Student: The target is a nucleotidyltransferase domain-containing protein from Chloroflexota: MATEKELVALKTRLSPQERRALQEFVAYLHKATLGAVERVALFGSKARGDSERDSDIDVLVILKEEDRQVRREILRRAARLSLEYDVLLSPRVIGRKRWEELQGFSLYQNVQREAVDLSAETIGI

The starting binder is this nanobody: QVQLVESGGGLVQAGGSLRLSCAASGAISSLLVMTWFRQAPGKEREFVAAVLLSEPGTTYLPSVKGRFTISRDNAKNTVYLQMSSLKPEDTAVYYCGGGKTFRARRVENIDYWGQGTQVTVSS

Modelled complex:
């Protein structure tokens, strides 16, 4: 879980529209997927604090098991929210087994170094 | 490449209605969104509405929400803008846009443009 200090810093790095889109997306991921989602984390430039105004909101979504239909629904929700709020939610949806196989690759290393874990409680940002 | 052709503009009295059409052709599978923008004389091109092409989703300029409806007909590769309760301030050239990104509210993010259709709303 993200610390309170991390959450405060995150709120200052996101625009009001970006915060609303991320809040709604995280709520969807934890509620509508009904236990299929194991982890949700922000990574990339928004998590590091070095983003430009129009940069992507990179969101890691780890599923308990790889599921094409769940992945498709998650991507569709991100597209709808991106259009609605004029932002770019960029979800990376990966099954837990495949995620563990990515140890040693740059995506895994970047997430370990910089990610801010998000829960339903943290979406009040 | 993608070609966009608008039609349906014209002169209408305040309170009236018009329906604009935008027919898309060419490499349209590359598009994620279609949009309407408008440009009044002496002003910058302004976002009006957008619709997602592969799933449900629309968004509107707040001042037109409830009066304008964007829709699509997949069989015809055509997007419509139904305008009702028109006001003189809606007078503009209306442009259809096609984008390869969901961030479709800014002119710089639109990859293809039509030539525009004039809408004039008289008081």
């Amino acid at each position: 879980m993200a610390t309170e200090k991390e959450l405060v810093a995150l709120k200052t790095r996101l625009s009001p529209q970006e915060r609303r889109a991320l809040q709604e997306f995280v709520a969807y991921l934890h509620k509508a997927t009904l236990g299929a989602v194991e982890r949700v984390a922000l990574f990339g430039s928004k998590a590091r604090g070095d983003s430009e105004r129009d940069s992507d909101i990179d969101v890691l979504v780890i599923l308990k098991e790889e599921d094409r239909q769940v992945r498709r629904e998650i991507l569709r929700r991100a597209a709808r929210l991106s259009l609605e709020y004029d932002v770019l939610l960029s979800p990376r949806v990966i099954g837990r087994k495949r995620w563990e196989e990515l140890q040693g690759f740059s995506l895994y290393q970047n997430v370990q170094r910089e990610a801010v874990d998000l829960s339903a409680e943290t979406i009040g940002i | 490449q993608v070609q966009l052709v608008e039609s349906g503009g014209g002169l209408v009295q305040a309170g009236g209605s018009l329906r604009l059409s935008c027919a898309a052709s060419g490499a349209i599978s590359s598009l994620l969104v279609m949009t309407w923008f408008r440009q009044a004389p002496g002003k910058e091109r302004e976002f009006v509405a957008a619709v997602l092409l592969s799933e449900p989703g629309t968004t509107y300029l707040p001042s037109v929400k409830g009066r304008f409806t964007i829709s699509r007909d997949n069989a015809k590769n055509t997007v419509y803008l139904q305008m009702s309760s028109l006001k003189p301030e809606d007078t503009a050239v209306y442009y259809c846009g096609g984008g390869k990104t969901f961030r479709a509210r800014r002119v710089e993010n639109i990859d293809y443009w039509g030539q525009g259709t004039q809408v004039t709303v008289s008081s």

Every structure and outcome here is a computational prediction, not an assay result.

In the first trial, could V51W, F102V and A104K give the binder a tighter hold?

Tutor: No, a far looser hold is predicted. The binder's F102 originally rests against target A79 and S82, A104 grazes the target, and V51 makes no lasting contact. The variant cannot be placed reliably, and no single substitution can be blamed.

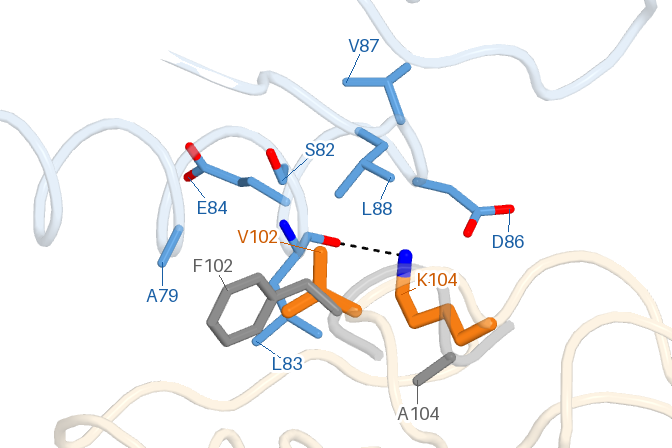
F102V and A104K near target A79, S82, L83 and D86, with old side chains gray, new ones orange and target residues blue. In every panel, a dashed line is a polar contact in that particular model; the description keeps to bonds found in a majority of the models.

Student: After V51H, L52V and T58S, how well does it bind?

Tutor: Much less well, the predictions say. Binder L52 lies against target R80 and L83, which T58 also skims at L83, but the variant finds no dependable pose. Both failed trials replace V51, so that valine may support the binder's fold.

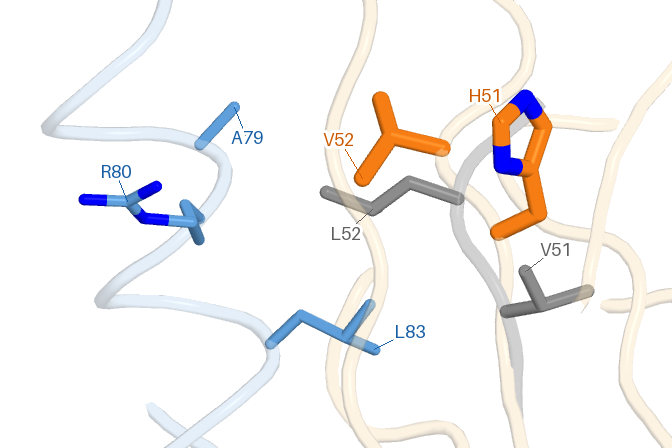
L52V and V51H beside target A79, R80 and L83.

Student: Does the V33E, F102L, R105G variant bind more tightly than the template, our best design so far?

Tutor: No, far less tightly in the prediction, with no clear docking. In the template, still the starting design, R105 hydrogen-bonds to the backbone of target E84 and touches target D86. Glycine removes that side chain, while V33E puts a charge near the target's greasy L83 and F102L removes a ring. Any of these could hurt.

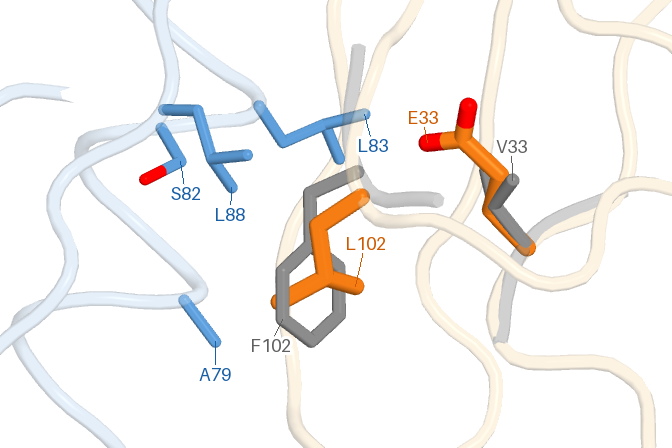
F102L and V33E overlaid on the template's pose, with target A79, S82, L83 and L88.

Student: Does the E55A variant still hold on as well as before?

Tutor: Yes, and it is predicted to do even better, so it becomes the template. In CDR2, the second binding loop, E55 only brushes target R76 and A79, whereas alanine settles against R76. A small side chain may fit this target helix more easily.

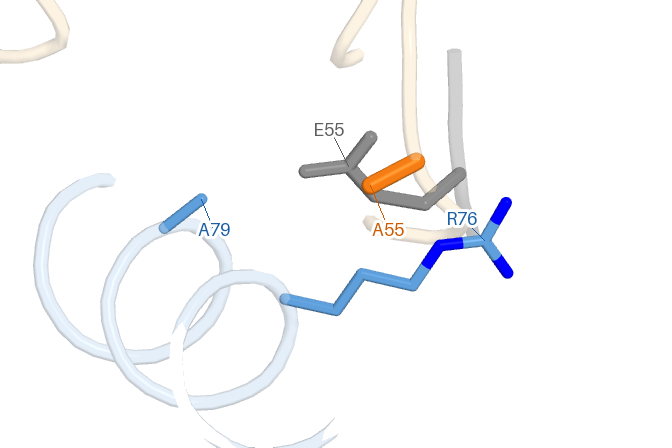
E55A beside target R76 and A79.

Student: Would S54H, T101H and R106Y together count as affinity-maturing?

Tutor: Yes, computed affinity improves, and all three carry forward. Binder H54 turns a glancing contact with target R76 into a backbone hydrogen bond, and H101 sits against target L88, which threonine hardly reached. Binder R106 had a salt bridge to target D86 but lay near the target's positive R53. Tyrosine hydrogen-bonds to D86 and packs there, plausibly relieving repulsion. Binder R103 stops packing against target D54, and credit for the net gain cannot be divided.

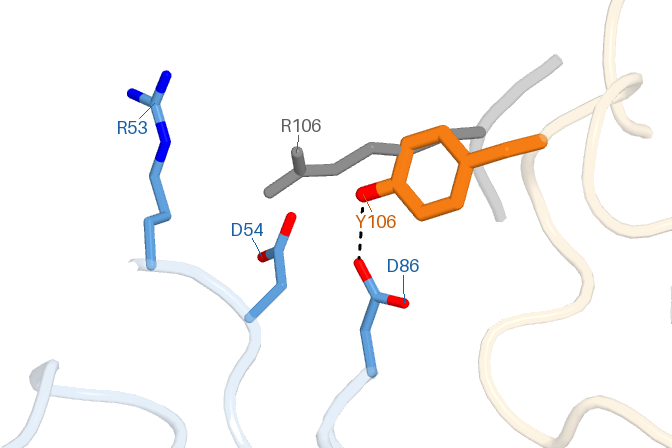
R106Y with target R53, D54 and D86.

Student: Is L52I an improvement or a regression?

Tutor: A large predicted regression. Leucine contacts target A79, R80 and L83, while isoleucine loses R80. Both are hydrophobic, so shape probably matters: isoleucine branches nearer the backbone.

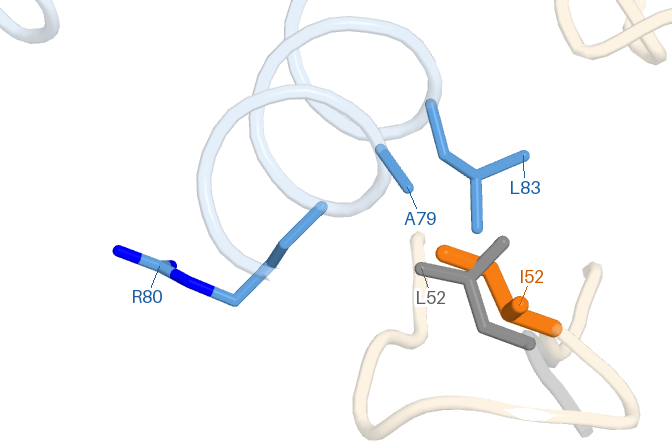
L52I against target A79, R80 and L83.

Student: Could L52R, R103L and R105Q tighten the hold?

Tutor: No, the modelled hold is far looser, with no convincing pose. The template's R103, in CDR3, forms salt bridges with target D54 and D86 and hydrogen-bonds to D86's backbone. A leucine side chain can do neither. The other substitutions also disturb contact positions, so the cause may be shared.

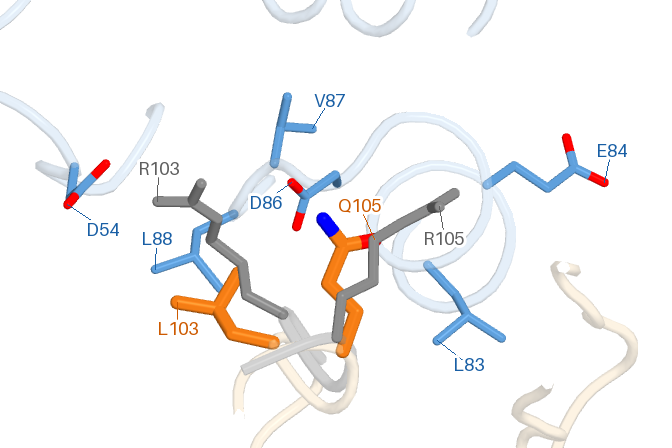
R103L and R105Q overlaid on the template's pose, near target D54, E84 and D86.

Student: How well does it bind after G57R, F102Y and R103Y?

Tutor: It is expected to bind much less well, and its placement becomes uncertain. Tyrosine cannot supply binder R103's charge. Also, binder F102 gains a hydroxyl, and G57, which skirts target R80 and L83, gains bulk and positive charge.

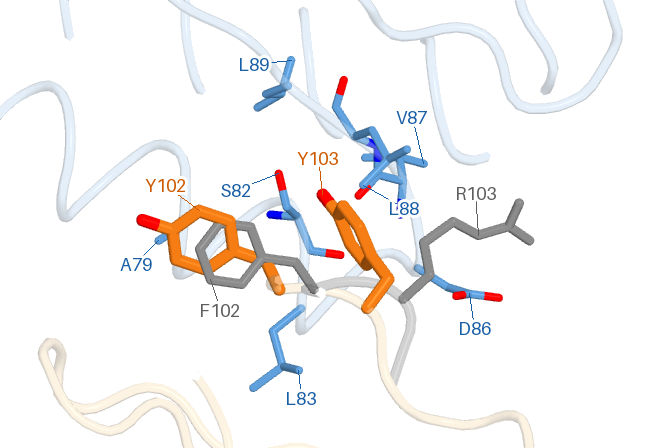
R103Y and F102Y overlaid on the template's pose, near target A79, S82 and D86.

Student: Does T59L bind more tightly than the template?

Tutor: No, it is predicted to bind far less tightly. Either residue leans on target L83, so the local contact does not explain it. Elsewhere, binder H54 and Y106 lose their hydrogen bonds to target R76 and D86, while binder P56 and R105 gain contacts, suggesting an unfavorable shift of the interface.

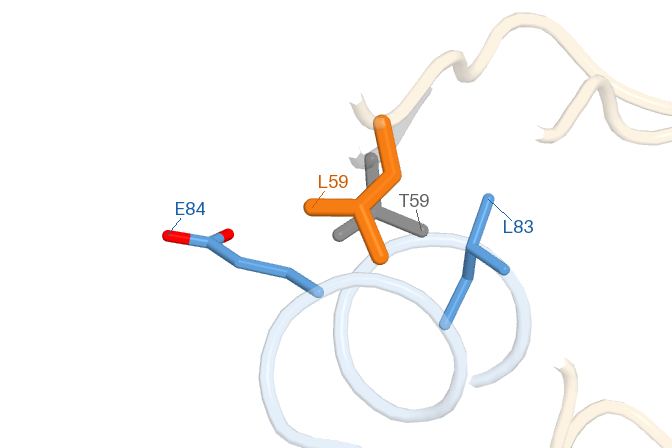
T59L beside target L83 and E84.

Student: With H54S, A55D and H101T, does it hold on as well as before?

Tutor: No, its computed hold is much weaker, although binder D55 gains a salt bridge to target R76. Reverting the histidines gives up the backbone hydrogen bond to R76 and most contact with target L88. Binder R103 pairs with target E18, but both it and Y106 lose their polar bonds to target D86. New salt bridges apparently need not repay such losses.

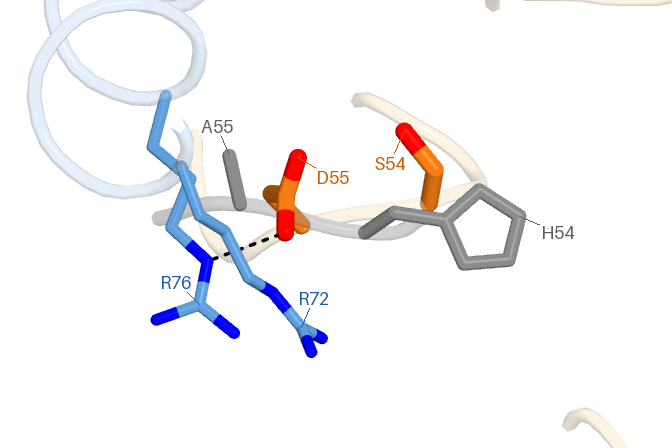
A55D and H54S near target R72 and R76.

Student: Would Y106Q mature affinity?

Tutor: No, it erodes predicted affinity. Tyrosine packs against target D86 and hydrogen-bonds to it, whereas glutamine scarcely reaches it. Binder R103 also loses its salt bridge there, so the ring may help organize this patch.

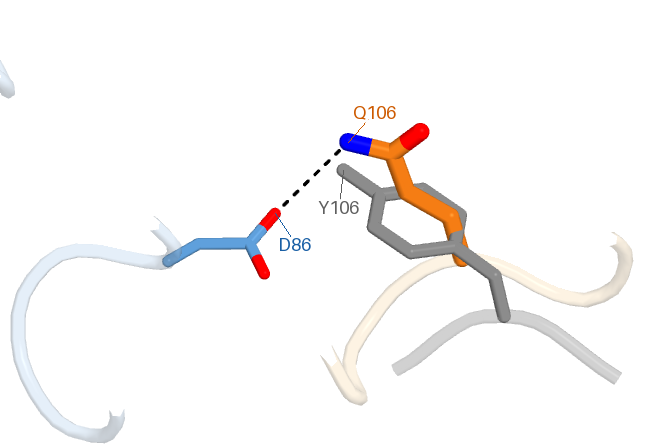
Y106Q beside target D86.

Student: Is the L52Q, F102Q, R103E variant an improvement or a regression?

Tutor: A severe regression in the predictions, without a trustworthy pose. Two hydrophobic side chains on the target helix become polar, and the reversed charge at binder position 103 probably repels target D54 and D86.

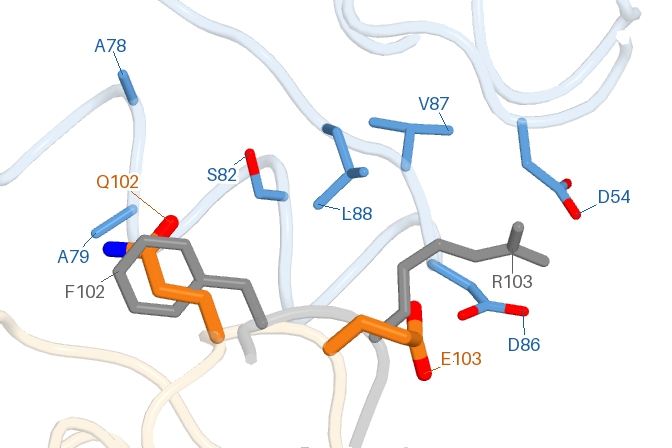
F102Q and R103E overlaid on the template's pose, near target D54, A79, S82 and D86.

Student: Could L52F, H101F and F102L give a tighter hold?

Tutor: No, a much looser one is expected, and no reliable complex emerges. The original residues cover target A79, R80, S82, L83 and L88. All the replacements are hydrophobic, which suggests that greasiness without matching shape is insufficient.

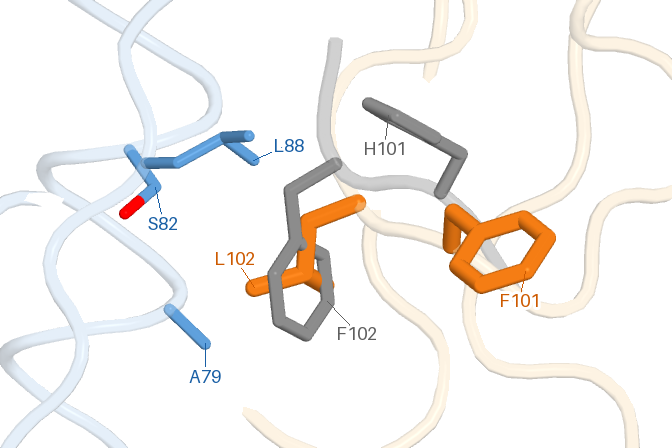
F102L and H101F overlaid on the template's pose, with target A79, S82 and L88.

Student: After P56L, how well does it bind?

Tutor: About as well as before, by prediction, so the template stays. Proline grazes target R76 and R80, and leucine only grazes R80, consistent with a tolerant position at the rim.

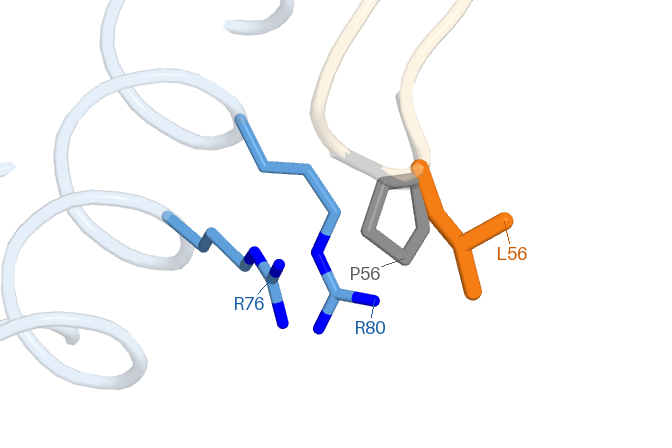
P56L near target R76 and R80.

Student: Does the P56Q, T58L, Y106W variant bind more tightly than the template?

Tutor: Yes, it is predicted to, and it becomes the new template. Binder positions 56 and 58 still touch the target only lightly, and tryptophan keeps tyrosine's hydrogen bond and packing with target D86. The larger ring might fit better, but these similar contacts do not explain the gain or single out a substitution.

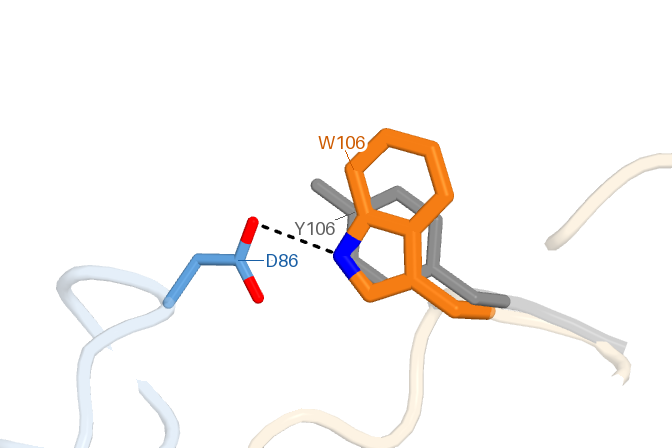
Y106W beside target D86.

Student: Does it still hold on as well with A50L, G57A and F102Y?

Tutor: No, the modelled hold is far weaker, with no settled pose. Binder A50 already nestles against target L83, G57 skims the same helix, and F102 meets target A79 and S82. Enlarging all three may crowd the interface.

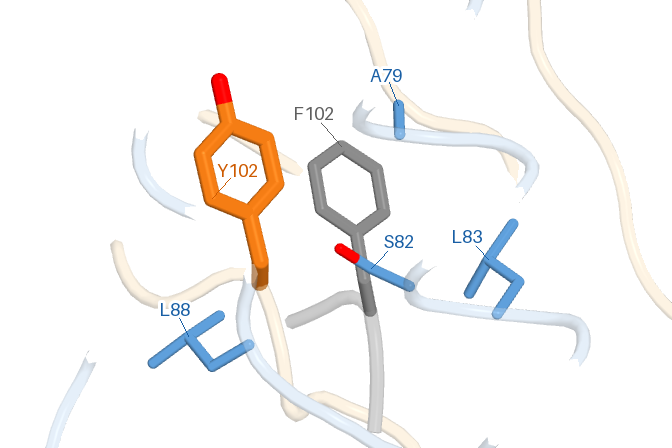
F102Y with target A79, S82, L83 and L88.

Student: Which design is best overall?

Tutor: The one carrying S54H, E55A, P56Q, T58L, T101H and R106W. It has a confidently modelled interface and is predicted to bind far better than the start: QVQLVESGGGLVQAGGSLRLSCAASGAISSLLVMTWFRQAPGKEREFVAAVLLHAQGLTYLPSVKGRFTISRDNAKNTVYLQMSSLKPEDTAVYYCGGGKHFRARWVENIDYWGQGTQVTVSS

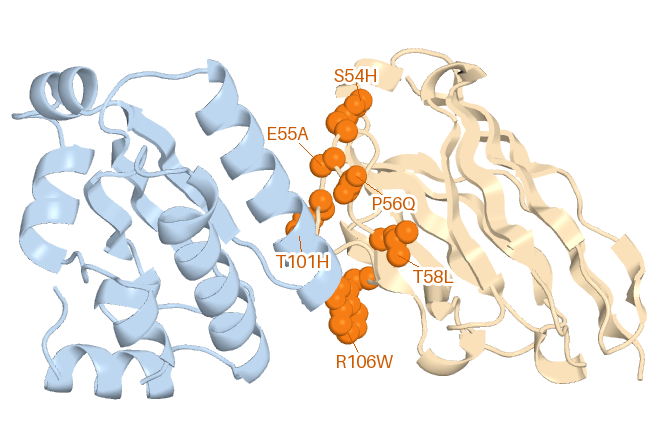
The final complex, with the target pale blue, the binder pale orange and side chains that differ from the start as orange spheres.

Student: What does this target want from a binder?

Tutor: Along the target helix, the predictions favor closely fitting side chains: binder L52 on A79, R80 and L83, binder F102 on A79 and S82, and the binder's compact A50 and T59 on L83. At target R76, they favor the small binder A55 and a backbone hydrogen bond from H54.

At the target's loops, they favor positive R103 in the binder bridging target D54 and D86, with binder H101 against target L88. Target D86 also takes packing from binder R105 and a hydrogen-bonding aromatic at position 106.

They disfavor L52I, T59L and Y106Q, each seen alone. They also argue against acids at binder position 55 and against replacing V51, F102 or R103, although the evidence on those last three comes only from combined substitutions.